A nanobody against a Cro/CI family transcriptional regulator

The target, a Cro/CI family transcriptional regulator from Neisseriales: MKKQFVLSYFGGPSRTARAIGIKPPSVHGWPDDIPDSAVGRIVRLRPDAWAAWVGLQCQADEGNPSLQPGNPAGR

The starting binder, a nanobody of 126 residues: EVQLQASGGGLVQAGGSLRLSCAASGRTRSYFSRAWFRQAPGKEREFVTAISLVEGSTSYTDSVKGRFTISRDNAKNTVYLEMNSLKPEDTAVYYCATGRSAVIEEEIFYSPDSYWGQGTQVTVSS

Numbering is sequential along each chain and follows no antibody scheme. All structures and binding outcomes here are computed predictions, with no experiment behind them.

The site is mostly helical. In the binder's CDR1 loop, F32 rests on a hydrophobic patch made of target F5, Y9, A52 and L56, while R29 lies against target L56 and Q59. In CDR2, V54 contacts target Y9 and D48, and E55 is also near that aspartate. In CDR3, S101 hydrogen-bonds to the target backbone at Y9 and G11, A102 pairs its backbone with that of target Y9, and V103 leans on target F10 and R15. Binder E105 and E107 form salt bridges with the same arginine.

Each step applies one or more swaps to the best binder so far, called the incumbent.

With R100L/E107D/Y110G, the binder is predicted to hold the target about as tightly as before. Binder position 100 only grazes target S8 and Y9 as either residue, position 110 has no lasting contact, and the shorter D107 keeps the salt bridge to target R15 without lying against it. The pose shifts, taking binder R29 off target L56 and binder V54 off target Y9, at no evident net cost. The starting design remains the incumbent.

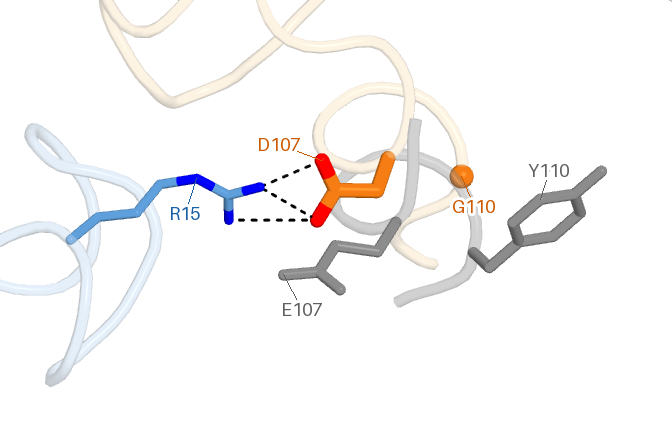
E107D and Y110G with target R15, with old side chains in gray, new ones in orange and target residues in blue. Each close-up shows one of several predicted models, with close polar atoms joined by dashes; only those that persist from model to model count as bonds in the text.

The swap S101L seems to hurt predicted binding badly. Serine hydrogen-bonds to the target backbone at Y9 and G11, whereas the leucine variant cannot be placed reliably on the target. Leucine has no hydroxyl and needs more room, either of which could spoil such a close approach. Serine stays.

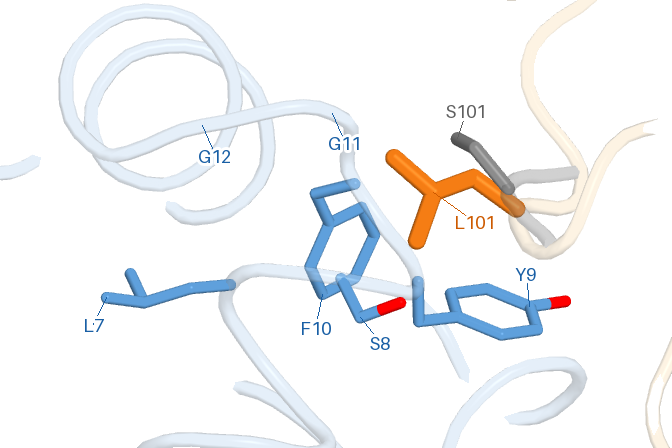
S101L laid onto the incumbent's pose, with target L7 through G12.

R29A/S101G/E107T, when placed in the incumbent, shifts modelled binding very unfavorably and is discarded. The swaps remove the side chains that reach target L56 and Q59, the target backbone at Y9 and G11, and target R15, respectively. No dependable pose emerges, and the damage cannot be assigned to any one swap.

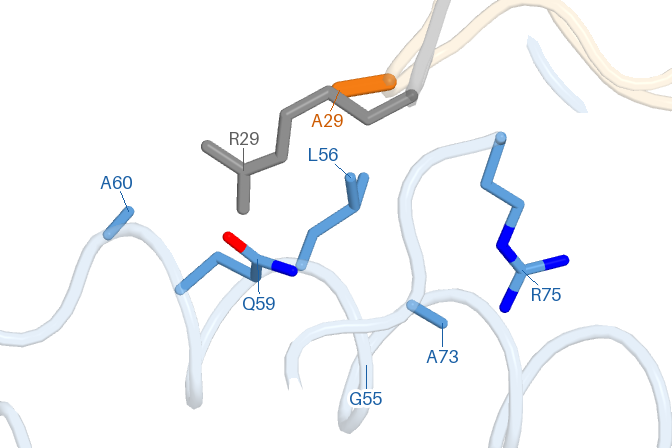
R29A laid onto the incumbent's pose, with target G55, L56, Q59, A60, A73 and R75.

Under F32I, the predicted affinity moves sharply downward. The phenylalanine ring spans target F5, Y9, A52 and L56, and without it the binder's placement becomes uncertain. Isoleucine is also hydrophobic, so this patch probably needs the reach and flat face of a ring. F32 is retained.

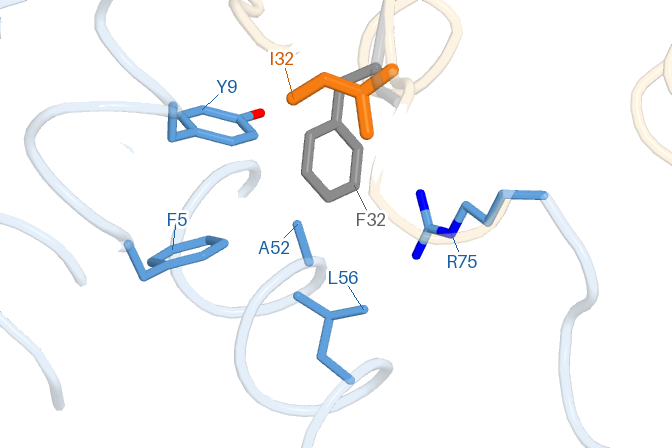
F32I laid onto the incumbent's pose, with target F5, Y9, A52, L56 and R75.

After S52E/S101T/A102P, the expected affinity is far lower, and the incumbent stands. Binder S52 has no stable contact to lose, but S101 and A102 both bond to the backbone of target Y9. Threonine adds a methyl group beside the hydroxyl, and proline removes the backbone NH and constrains the loop. Either could disturb the pairing, though the variant yields no trustworthy structure and S52E may contribute too.

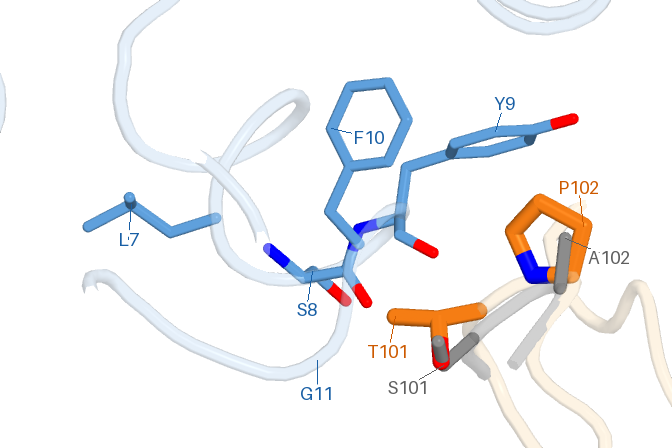
S101T and A102P laid onto the incumbent's pose, with target L7 through G11.

In the S101D variant, predicted recognition of the target is far poorer, with no convincing placement, so the swap is dropped. Polarity alone is evidently not enough at this position. Aspartate is larger than serine, is charged and normally cannot donate a hydrogen bond, which may make it a poor partner for the target backbone at Y9 and G11.

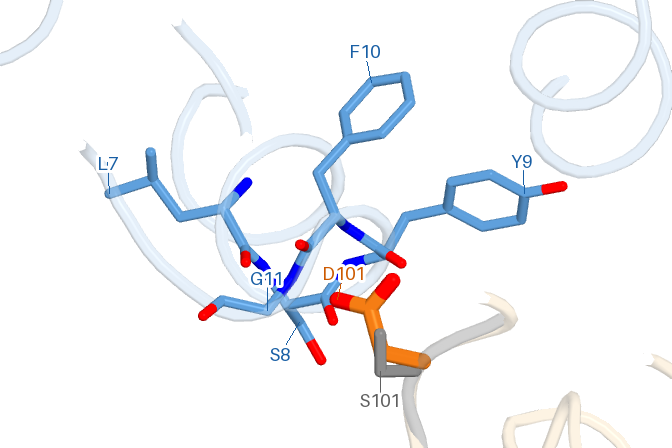
S101D laid onto the incumbent's pose, with target L7 through G11.

With R100E, the modelled binder appears to bind about as tightly as the incumbent, which stays. Both side chains merely brush target S8 and Y9. That a full charge reversal matters so little suggests a peripheral side chain, even though it is next in sequence to the sensitive S101.

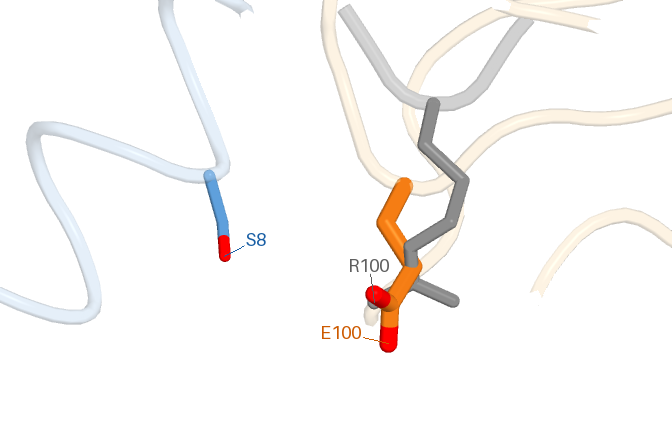
R100E with target S8.

The combination Y31F/R100K/E107D seems to help predicted binding, and it becomes the incumbent. Binder position 31 makes no persistent contact before or after, and K100 skims target S8 and Y9 as arginine does. D107 keeps the salt bridge to target R15 but gives up the packing, and binder R29 no longer lies against target L56. These contacts do not explain the gain, and no single swap can take the credit.

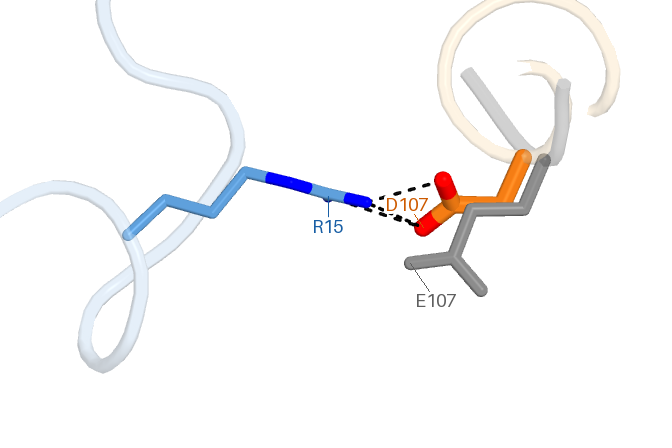
E107D with target R15.

E105Q, when placed in the new incumbent, leaves computed binding about where it was and is not adopted. The salt bridge to target R15 becomes a neutral hydrogen bond. That may suffice because binder D107 still offers the arginine a negative charge.

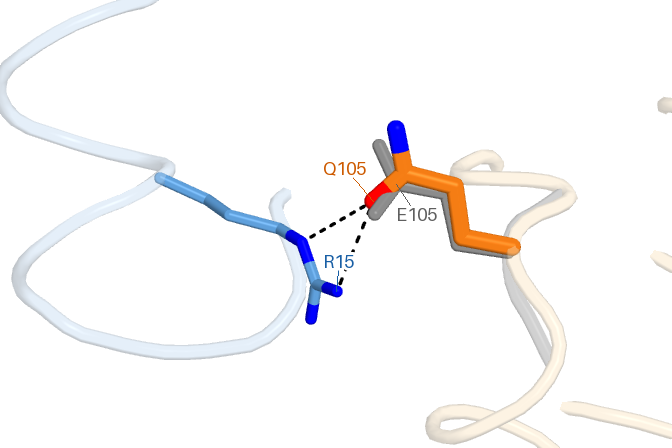
E105Q with target R15.

Under S101D, now tried in this incumbent, the predicted affinity again moves far downward. In place of serine's bonds to the target backbone at Y9 and G11, there is no reliable binding arrangement at all. The swaps carried forward have not made aspartate tolerable, and serine stays.

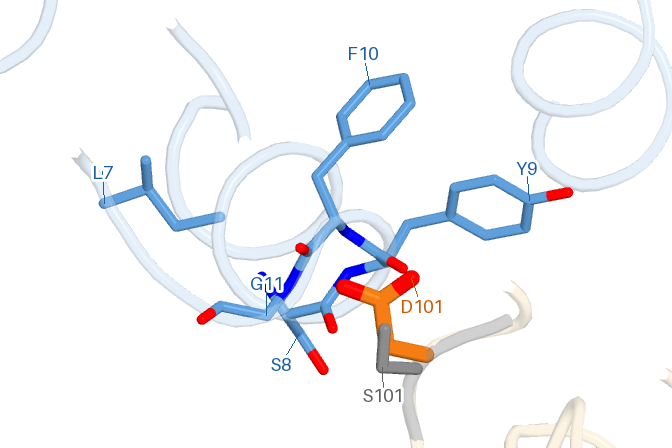
S101D laid onto the current incumbent's pose, with target L7 through G11.

After E55V, the predicted affinity is higher. Glutamate puts a negative charge close to target D48, whereas valine, in a shifted pose, sits against that residue. Relief of charge repulsion is the likely reason, perhaps helped by the new contact, since even a charged side chain has carbon atoms to pack against. The swap is carried forward.

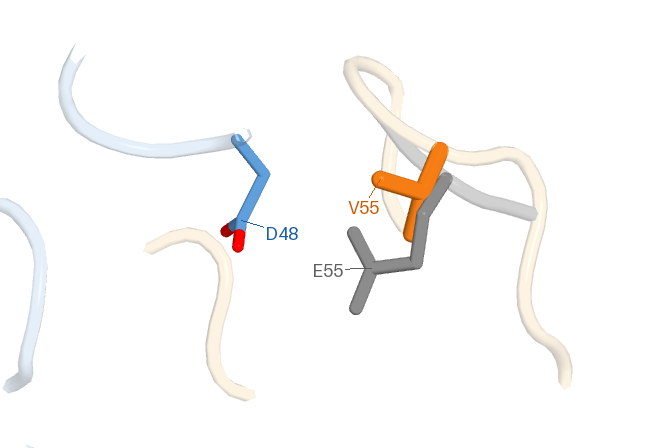
E55V with target D48.

In the G99S variant, modelled recognition of the target is far better. Neither glycine nor serine has a sustained target contact here, but the pose changes. Binder N74, in the framework, now meets target R75, binder I108 meets target G11, and binder S101 trades its backbone partner at target G11 for S8. The effect looks indirect: serine is less flexible than glycine and may steady the base of CDR3 in a shape that fits. This variant becomes the incumbent.

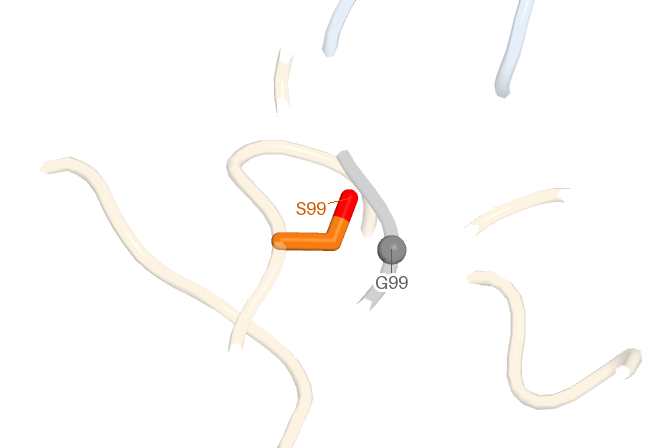
G99S, with no target residue near enough to be drawn.

With S114A, the binder is expected to bind about as tightly. Neither residue engages the target consistently. The pose shifts, and binder R29 and N74 lose their packing with target Q59 and R75, respectively, which suggests that those contacts are dispensable. The incumbent is unchanged.

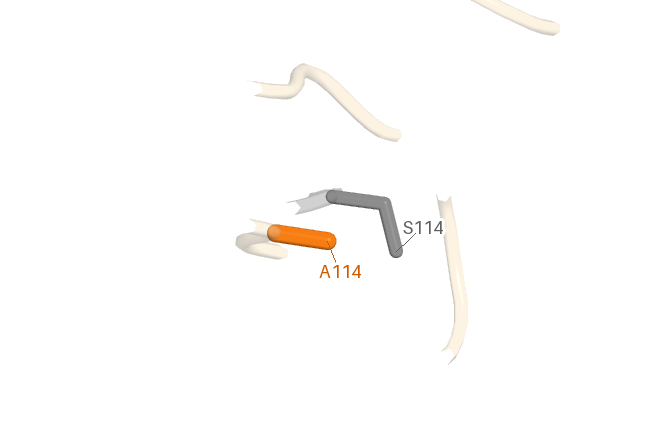
S114A, with no target residue near enough to be drawn.

The set R27S/A102I/I108Y seems to hurt computed binding severely and is rejected. In the incumbent, R27 has no regular target contact, A102 lies against target Y9 and pairs with its backbone, and I108 rests on target G11. Larger side chains at 102 and 108 could crowd these close approaches, but the variant has no credible pose and this step does not separate the swaps.

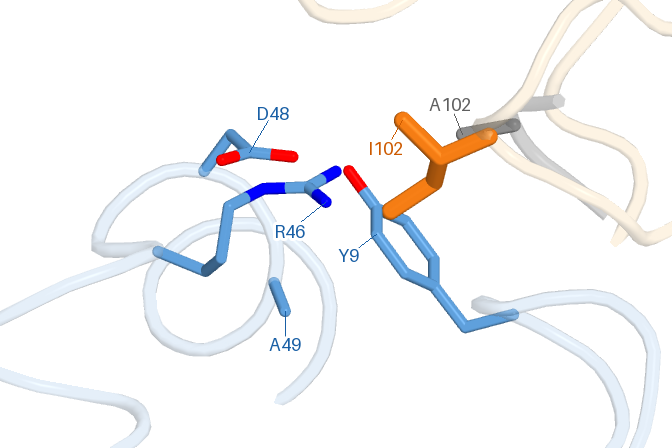
A102I laid onto the incumbent's pose, with target Y9, R46, D48 and A49.

S30G/I104V/D113N, when placed in the incumbent, leaves predicted binding essentially where it was and is not kept. Binder position 30 still just grazes target L56, position 104 still has no lasting contact, and N113 hydrogen-bonds to target S8 as aspartate does. A shift in pose takes away the packing of binder N74 on target R75.

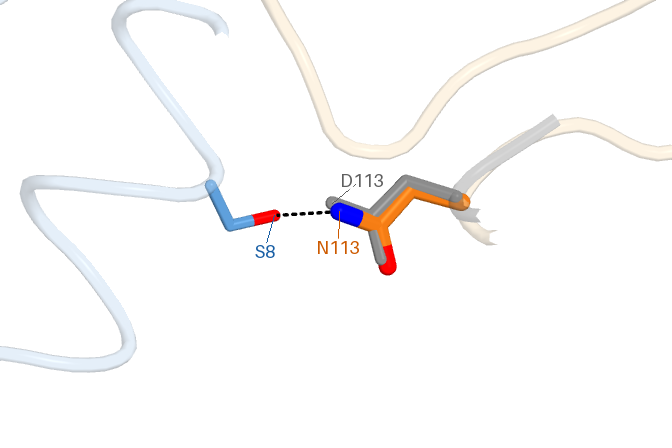
D113N with target S8.

Under D113N alone, the modelled affinity hardly moves, and the incumbent again stays. The hydrogen bond to target S8 survives, while the pose shifts and binder N74 once more slips off target R75. A serine hydroxyl can bond with either an amide or a carboxylate, so the charge at binder position 113 appears unnecessary.

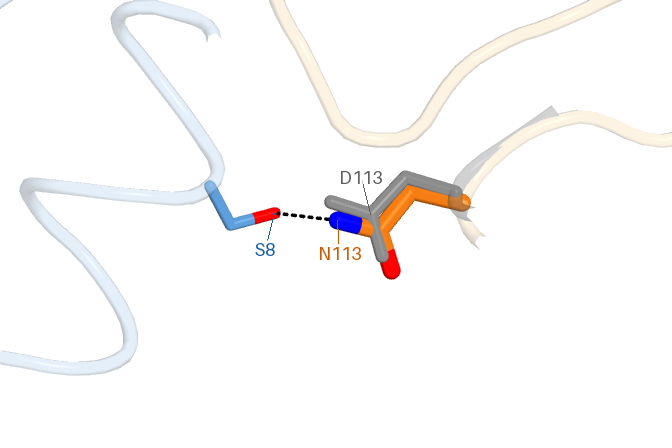
The single swap D113N with target S8.

After G26I/F31L/V103T, the predicted affinity is far lower, and the variant is set aside. Binder positions 26 and 31 have no stable target contact in either form. V103 packs against target F10 and R15, whereas threonine only brushes target Y9, F10 and R15. As the pose shifts, binder S101 loses its bond to the backbone of target S8, and binder N74 its packing with target R75. Threonine resembles valine but has a hydroxyl in place of one methyl, which plausibly suits this nonpolar contact poorly. The other swaps could also do harm by reshaping CDR1.

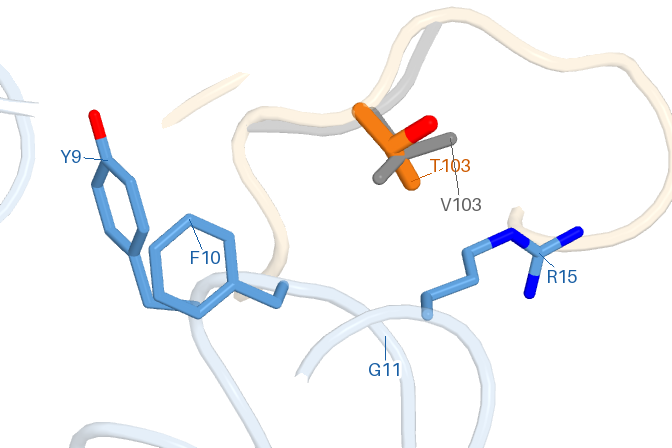
V103T with target Y9, F10, G11 and R15.

The best design overall carries Y31F/E55V/G99S/R100K/E107D. It is predicted to bind far better than the starting binder, with a confidently modelled interface.

Its sequence is: EVQLQASGGGLVQAGGSLRLSCAASGRTRSFFSRAWFRQAPGKEREFVTAISLVVGSTSYTDSVKGRFTISRDNAKNTVYLEMNSLKPEDTAVYYCATSKSAVIEEDIFYSPDSYWGQGTQVTVSS

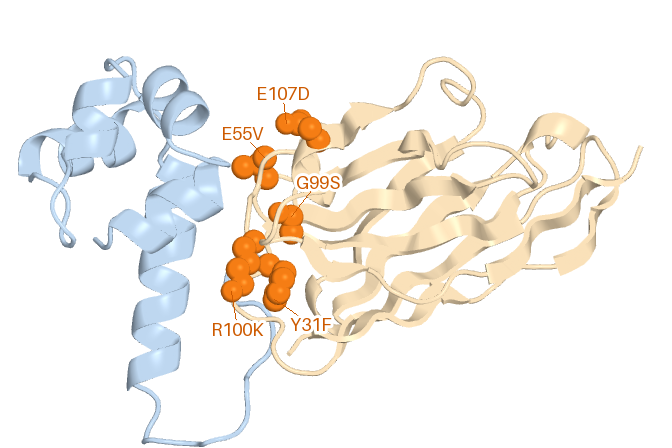
The final complex, with the target in pale blue, the binder in pale orange and the side chains that differ from the start as orange spheres.

The predictions favor a binder that fits closely around target Y9. At binder position 101 they favor serine, whose small hydroxyl side chain bonds to the target backbone at S8 and Y9. At 32 they favor a phenylalanine ring across target F5, Y9, A52 and L56. Leucine or aspartate at 101 and isoleucine at 32 are the clearest things to avoid. A small A102 with its backbone free to pair, a nonpolar V103 on target F10 and R15, and I108 on target G11 also look worth keeping, although that evidence comes only from combined swaps.

Around this core, the predictions favor a neutral valine over a negative charge at binder position 55, beside target D48, and serine over glycine at 99, probably for loop shape. They also favor F31, K100 and D107 as a set. Target R15 is well served by an acidic side chain at binder position 107 with either an acid or an amide at 105, and target S8 accepts either at binder position 113. Binder position 100 tolerates widely different side chains, so the predictions leave more freedom there than at its neighbors.